The surface that the binder covered on this target, an integron gene cassette protein from Alphaproteobacteria, was a mixed one: exposed strands, the loops beside them and a short stretch of helix. Acidic side chains were scattered across it, interrupted by two tryptophans, a few small hydrophobic residues and a single arginine.

Target sequence: MNRSQSNAVFSANVVAIPAASARLMVFEPCHGWREAVMNRLEELVRLEFGWDGYRGVPVTLENATFALRMLEAVCGPNAEAPQIVPGASGDLQIEWHSLKGDIELHVRGPNSVHAWRHLVGKVEDGDNLELTNDFSAVAAWVKEQTEPNLAPATAAA

The starting binder was a helical minibinder of 84 residues, and it served as the first incumbent.

Starting binder sequence: SEELQRIFDALQQTRNPRQKKELQRYFVHLVRRHIRRQLKNMSLAEAERSVREFLRGLDAENRMDPDLKAEIREYVERYFRRRQ

Co-folded model of the target and the binder:
């Protein structure tokens, strides 16, 4: 019987020490979003100076590494891959835009994240959070807004 | 916004396809943020007028890539509907 899947107890994990326990990461990525995100972040750290037509620097490796770790904590296996947009100062923006609403994460640095989301049916500007090391609210947003039919029924009505 | 205009100008002048793609993505992000901020404190009637004026200006912009226009239009229309 092939039990190697348990080394890769996947995605269903609540992450406390993601690489070291029964909640270990899957060595073989099963998440389409993760490969897409890694490829995008590699592009962004290799941007040329002045990519924005001005003084834009590449996304820093520190911010890209942090962003990937954050996304591993907030995205389940069925999460839609976000769009990732470089900022001009080595920072980056991570975004989901769906029929259910918007989620935007501005990674200014490791442990310095502004999170915003707008949910269909709400008139107000949306929810804003300043986050350092607990991204569980964002994980809930991502599940609700970007996963098919796994989120609570928070229909726009 | 001065940044929005600067990025738009850079878009018109870049010849590097990869740089152009990154500028387009950044431009769309800035537009989304601009619209969100602009509509934040508007009444529904004010927001409707602002959106109509924005979309009219967008349609009149001859230098913008049609696919980019379509992406911005879709976002703005969807965002406004979400607020109703």
């Amino acid at each position: 019987m092939n039990r190697s899947q348990s080394n890769a107890v996947f995605s269903a994990n609540v992450v406390a020490i993601p690489a070291a326990s029964a909640r270990l990461m899957v060595f073989e990525p099963c998440h389409g979003w993760r490969e897409a995100v890694m490829n995008r972040l590699e592009e962004l750290v290799r941007l040329e100076f002045g990519w924005d037509g001005y003084r834009g620097v590449p996304v820093t490796l520190e911010n890209a590494t942090f962003a990937l770790r954050m996304l591993e904590a907030v995205c389940g296996p069925n999460a839609e891959a976000p769009q990732i947009v470089p900022g001009a100062s080595g920072d980056l923006q991570i975004e989901w835009h769906s029929l259910k609403g918007d989620i935007e994460l501005h990674v200014r640095g490791p442990n310095s994240v502004h999170a915003w989301r707008h949910l269909v049916g709400k008139v107000e500007d949306g929810d804003n959070l300043e986050l350092t090391n607990d991204f569980s609210a964002v994980a809930a947003w991502v599940k609700e807004q970007t996963e098919p039919n796994l989120a609570p029924a928070t229909a726009a009505a | 916004s001065e940044e929005l205009q600067r990025i738009f100008d850079a878009l018109q002048q870049t010849r590097n396809p990869r740089q152009k793609k990154e500028l387009q993505r950044y431009f769309v992000h800035l537009v989304r943020r601009h619209i969100r901020r602009q509509l934040k404190n508007m009444s529904l009637a004010e927001a409707e007028r602002s959106v109509r004026e924005f979309l009219r200006g967008l349609d009149a912009e001859n230098r913008m890539d049609p696919d980019l226009k379509a992406e911005i239009r879709e976002y703005v229309e969807r965002y406004f509907r979400r607020r109703q």

Its second helix lay along the middle of the site, from the target's Trp51 and Arg40 at one end to Glu95, Glu104 and Trp116 at the other. Helix 1 touched the loop around the target's Asp52, and helix 4 reached the target's Ser98, Asp102 and Val120. Structures and binding outcomes alike were computed, not measured in a laboratory, so whether any of these designs binds is unknown.

### R36Q on helix 2

The first mutant carried R36Q, a predicted loss, and the incumbent stayed. In the incumbent, Arg36 formed a salt bridge with the target's Glu104 and lay against its Trp116. Gln36 had no reliably modelled position. Glutamine is polar but uncharged, so the lost ionic pairing probably mattered.

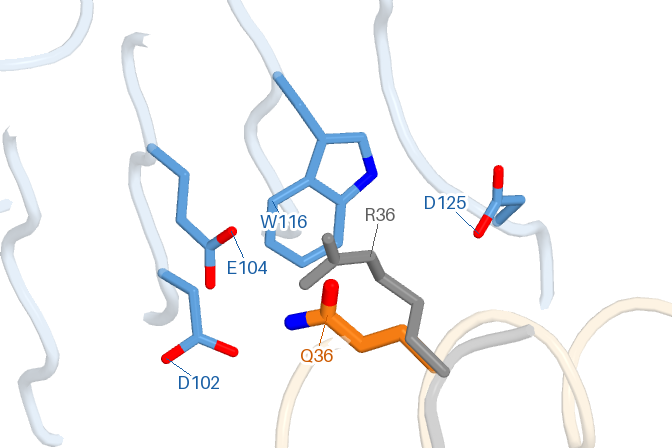
R36Q, with the old side chain gray, the new one orange and the target's Asp102, Glu104, Trp116 and Asp125 blue, the mutant being laid onto the earlier pose. Dashes in these pictures mark polar contacts in a single prediction; the description keeps to bonds found in a majority of the models.

### K40H on helix 2

K40H, further along the same helix, underperformed the incumbent in silico and was dropped. Lys40 had only grazed the target's Asp125; His40 grazed Asp125 and Val123. Lysine's firmer positive charge may suit this acidic edge better than histidine, which is largely neutral at ordinary pH, though such faint contacts explain little.

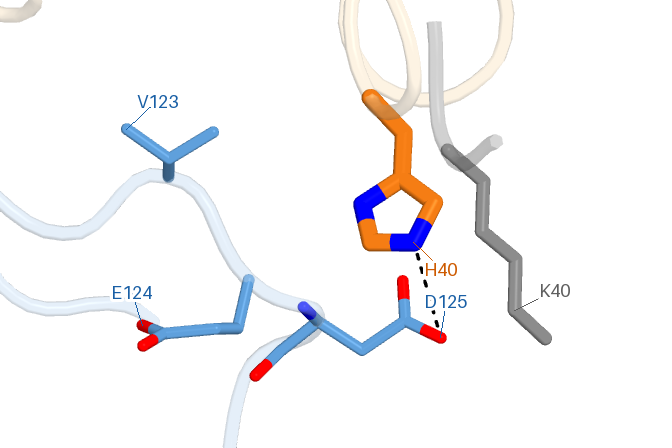
K40H beside the target's Val123, Glu124 and Asp125.

### L23F on helix 2

Replacing Leu23 with phenylalanine, L23F, was predicted to weaken binding, so leucine was kept. Leu23 sat against the target's Asp52, whereas Phe23 could not be placed with confidence. The bulkier aromatic ring perhaps fitted poorly in the space leucine had filled.

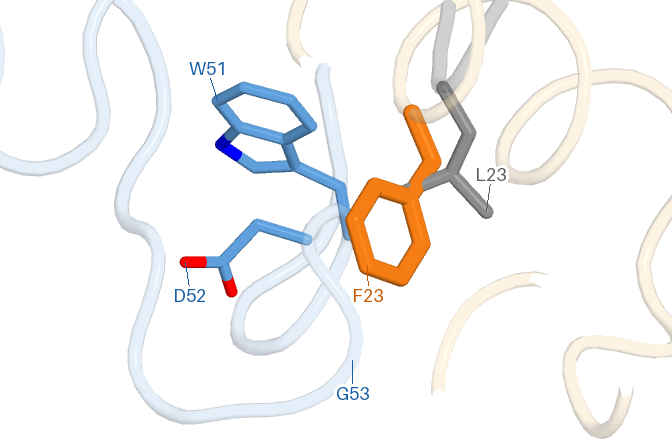
L23F beside the target's Trp51, Asp52 and Gly53.

### R36V on helix 2

The next mutant returned to position 36 with R36V, and it too was predicted to destabilize the complex; Arg36 remained. Val36 still touched the target's Trp116 but had no partner for Glu104. Elsewhere, the binder's Arg82 lost its contacts with the target's Gly101 and His118. A small hydrophobic side chain apparently could not make up for the missing charge.

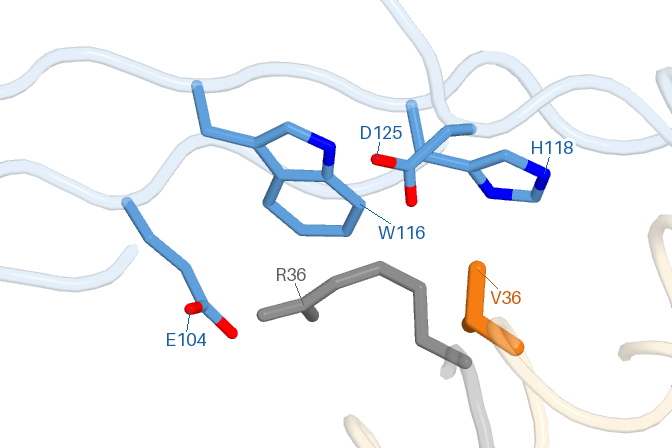
R36V beside the target's Glu104, Trp116, His118 and Asp125.

### R32H on helix 2

R32H came out level with the incumbent, which was retained. Arg32 had paired with the target's Glu95 and hydrogen-bonded to its His97; His32 held no steady contact. The whole pose shifted, however, and the binder's Arg36 took over a salt bridge with Glu95 and a contact with His97. That substitution may explain the small net effect, although other contacts were lost, including one between the binder's His29 and the target's Gln93.

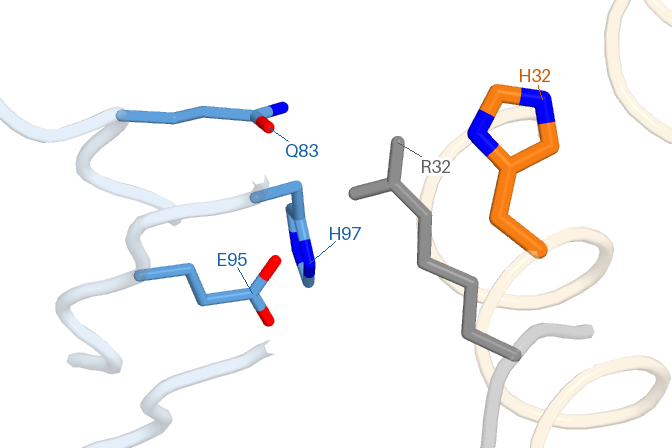
R32H beside the target's Gln83, Glu95 and His97.

### R36L on helix 2

With R36L the predicted loss was large, and the replacement was rejected. Arg36's salt bridge with the target's Glu104 and its contact with Trp116 gave way to a leucine with no dependable placement. Leucine is greasy and uncharged, a likely mismatch for a spot beside an acidic residue.

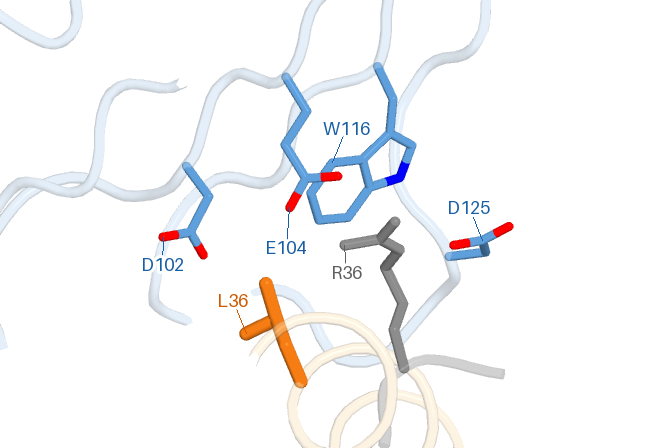
R36L beside the target's Asp102, Glu104, Trp116 and Asp125.

### R6T on helix 1

R6T moved the test to helix 1, where it was predicted to weaken binding; the incumbent kept Arg6. That arginine had rested against the target's Tyr54, and Thr6 had no clear position. Threonine is much shorter, so it probably could not cover the tyrosine as arginine did.

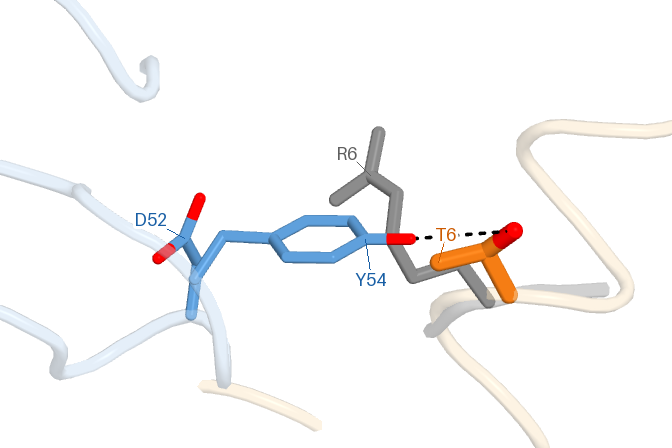
R6T beside the target's Asp52 and Tyr54.

### R82N on helix 4

R82N, on helix 4, made essentially no predicted difference, and the incumbent stood. This was surprising on contacts alone. Arg82 had hydrogen-bonded to the backbone of the target's Ser98, formed a salt bridge with Asp102 and touched Gly101, His118 and Val120; Asn82 kept only Val120. The contacts do not show why so much could be given up at so little cost.

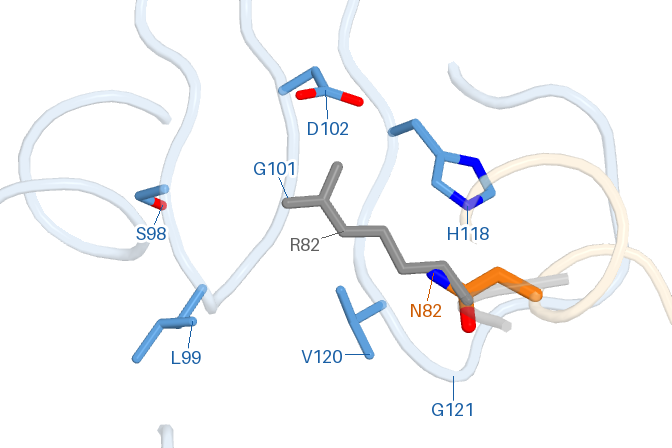
R82N beside the target's Ser98, Leu99, Gly101, Asp102, His118, Val120 and Gly121.

### R36K on helix 2

R36K, which preserved the positive charge, still underperformed in silico and was not adopted. Lys36 kept the salt bridge with the target's Glu104 but lost the contact with Trp116, and the binder's Gln19 lost a hydrogen bond to the backbone of the target's Trp51. Charge alone was therefore probably not enough; arginine's broader, flatter end may also have been useful against the tryptophan.

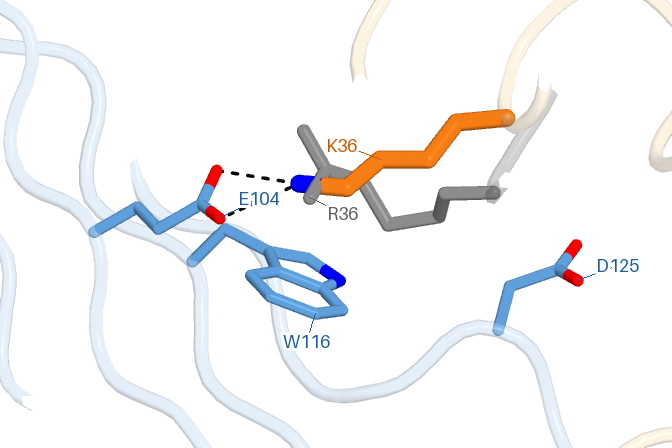
R36K beside the target's Glu104, Trp116 and Asp125.

### R36Y on helix 2

R36Y offered the opposite compromise, and the result was again a predicted loss, leaving Arg36 in place. Tyr36 kept contact with the target's Trp116 and gained a hydrogen bond to Asp125, but the salt bridge with Glu104 was gone. An aromatic, polar side chain seemingly did not replace the charge.

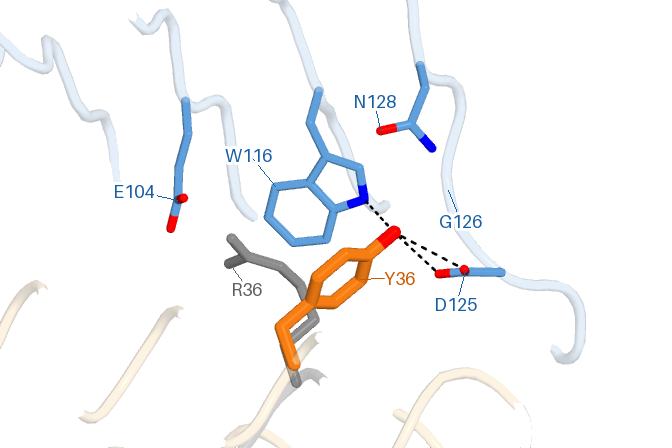
R36Y beside the target's Glu104, Trp116, Asp125, Gly126 and Asn128.

### R6I on helix 1

At helix 1, R6I was predicted to destabilize the complex severely, and Arg6 was kept. The arginine's contact with the target's Tyr54 was not replaced, since Ile6 had no settled position. As with threonine, a shorter, uncharged side chain seemed a poor substitute here.

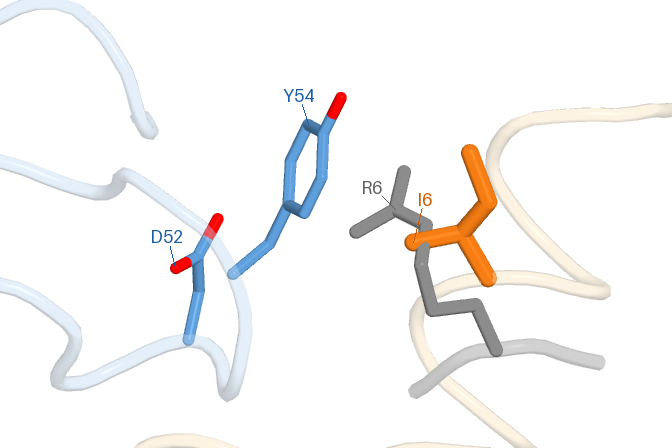
R6I beside the target's Asp52 and Tyr54.

### R25A on helix 2

R25A outperformed the incumbent in silico and became the new incumbent, so Ala25 was carried forward. Arg25 had lain against the target's Arg40, placing two positive charges side by side. Ala25 touched the target's Val85 instead, and the binder's Lys21 gained a salt bridge with the target's Glu43, though it also came near Arg40. Relief of the repulsion at position 25 is a plausible reason for the gain.

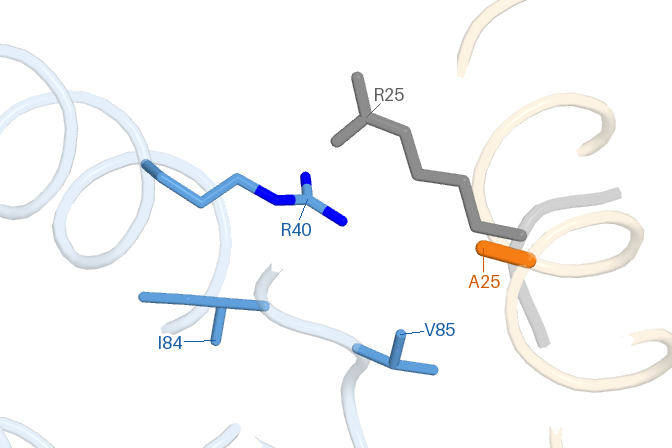
R25A beside the target's Arg40, Ile84 and Val85.

### R32T on helix 2

Built on the R25A design, R32T was predicted to weaken binding greatly, and it was discarded. Thr32 held no steady contact, whereas Arg32 had engaged the target's Glu95 and His97. The binder's Ala25 also lost its contact with the target's Val85. Threonine is short and uncharged, so it probably could not reach or balance the glutamate.

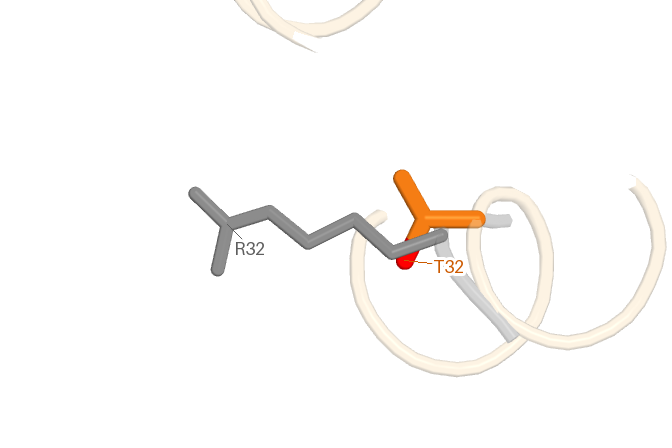
R32T, with the old binder laid onto the new pose and no target residue close enough to be drawn.

### E22S on helix 2

E22S was predicted to strengthen binding and was carried forward alongside R25A, giving a new incumbent. Glu22 had formed a salt bridge with the target's Arg40 but also sat close to the like-charged Glu43. Ser22 kept a hydrogen bond to Arg40 and the contacts with Leu47, Trp51 and Pro86. Removing the repulsion from Glu43 may have outweighed the lost salt bridge.

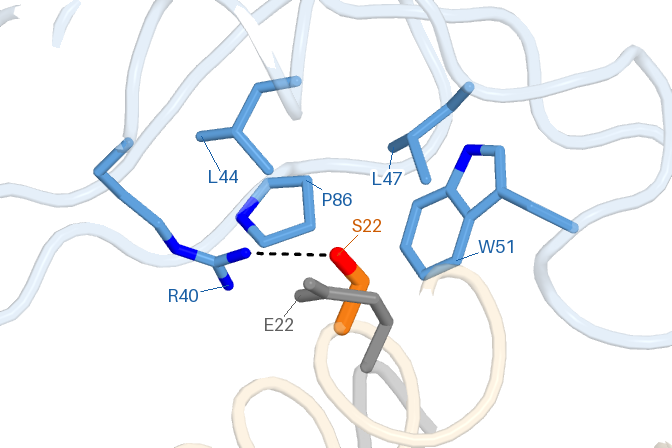
E22S beside the target's Arg40, Leu44, Leu47, Trp51 and Pro86.

### R83Y on helix 4

On this design, R83Y was a predicted loss, and Arg83 stayed. Arg83 had formed a salt bridge with the target's Glu124; Tyr83 leaned on Val123 instead. Several neighbouring contacts from helix 4 disappeared too. The loss of a charge matched to the glutamate is the simplest explanation.

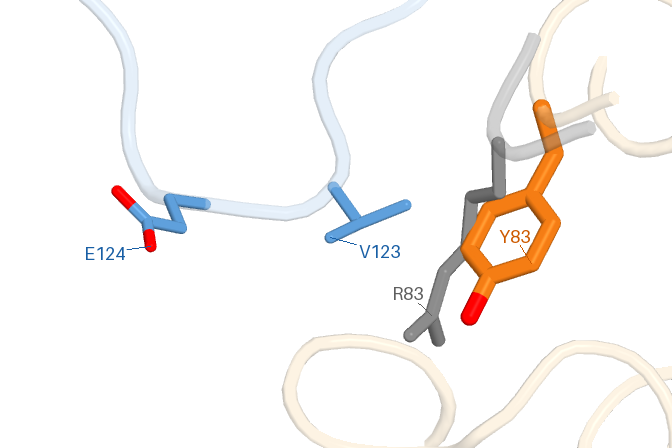
R83Y beside the target's Val123 and Glu124.

### R82S on helix 4

R82S ranked about even with the incumbent, which was left unchanged. Ser82 touched only the target's Val120, giving up Arg82's links to Ser98 and Asp102, while the binder's Tyr79 gained a contact with the target's His118. As with asparagine, the contacts lost did not translate into a predicted penalty.

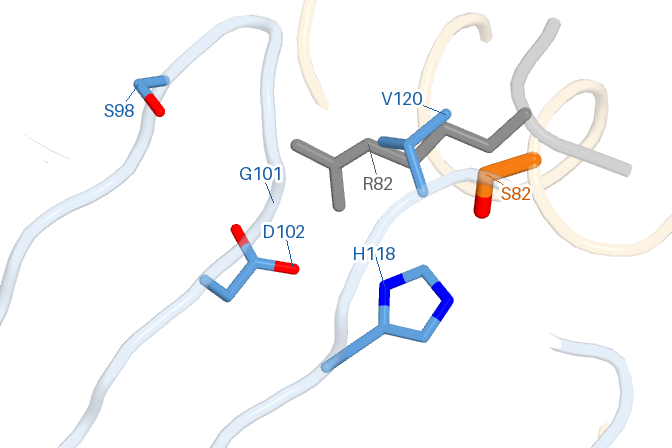
R82S beside the target's Ser98, Gly101, Asp102, His118 and Val120.

### R82K on helix 4

R82K, the most conservative change tried at this position, was nevertheless predicted to weaken binding and was set aside. Lys82 kept the salt bridge with the target's Asp102 and its contacts with His118 and Val120, but lost the hydrogen bond to the backbone of Ser98. The binder's Tyr75 also lost its contacts with Asp102. Since serine, with fewer contacts, had fared better, the contacts leave this result unexplained.

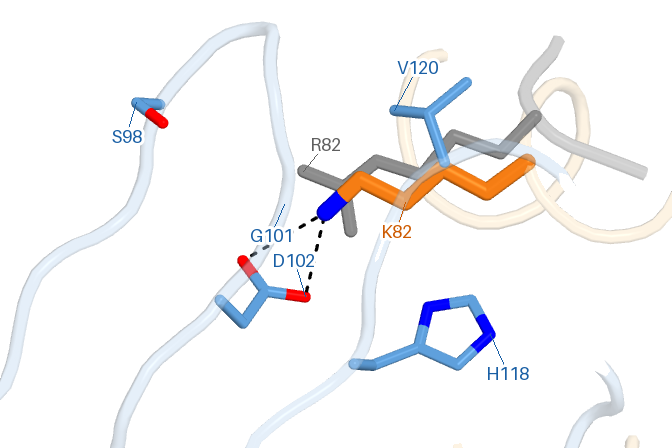
R82K beside the target's Ser98, Gly101, Asp102, His118 and Val120.

### A25K on helix 2

A25K put a positive charge back at position 25, with a large predicted loss, and Ala25 was retained. Lys25 still touched the target's Val85, but the binder's Lys21 lost its contact with the target's Arg40. Restoring a positive charge near that arginine was probably unfavourable, in keeping with the gain seen when Arg25 was removed.

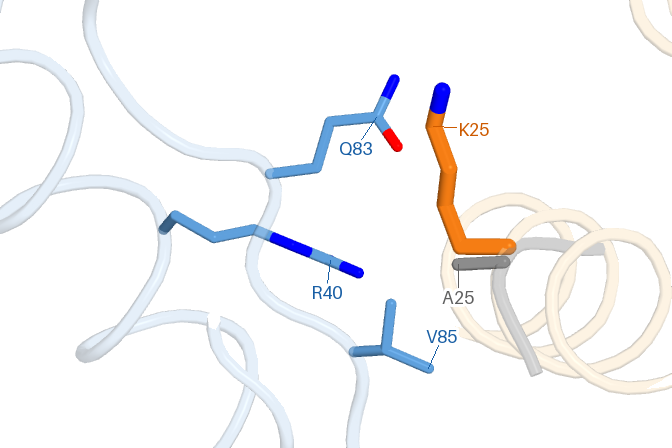
A25K beside the target's Arg40, Gln83 and Val85.

### The final design and what the target wants

The best design overall was the starting binder with R25A and E22S, and it was predicted to bind far better than the start.

Final binder sequence: SEELQRIFDALQQTRNPRQKKSLQAYFVHLVRRHIRRQLKNMSLAEAERSVREFLRGLDAENRMDPDLKAEIREYVERYFRRRQ

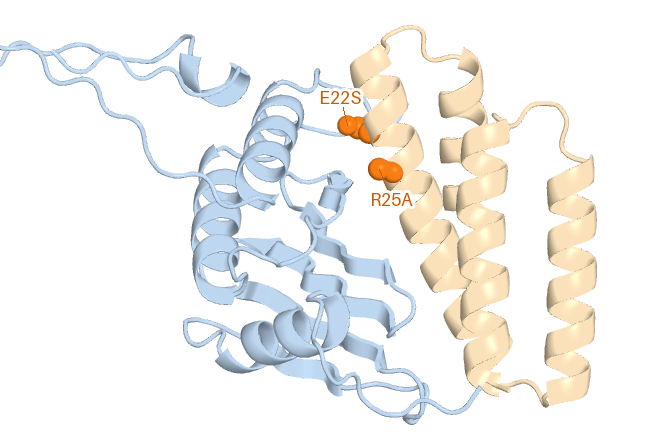
The whole final complex, with the target pale blue, the binder pale orange and the side chains that differ from the start shown as orange spheres.

The predictions favored a binder whose second helix matches this surface charge by charge. Position 36 needed arginine, which both paired with the target's Glu104 and covered its Trp116; none of the replacements that kept just one of those contacts held up. Position 32, facing Glu95 and His97, also favored arginine over threonine, while histidine came out level only through a shifted pose.

Near the target's Arg40 and Glu43, the predictions favored small or neutral side chains: alanine at 25, where arginine and lysine were both worse, and serine at 22 instead of glutamate. Leucine suited position 23 better than phenylalanine.

At the edges, arginine was favored at position 6 beside Tyr54 and at 83 beside Glu124, and lysine over histidine at 40 near Asp125. Position 82 was tolerant of asparagine and serine but not of lysine, for reasons the contacts do not show. Tyr26 and His29 of the binder also touched the site, but neither was varied, so their importance remains untested.

What to avoid, on these predictions, is a positive charge at position 25 beside Arg40, an acidic side chain at 22 close to Glu43, and uncharged replacements for the arginine that faces Glu104.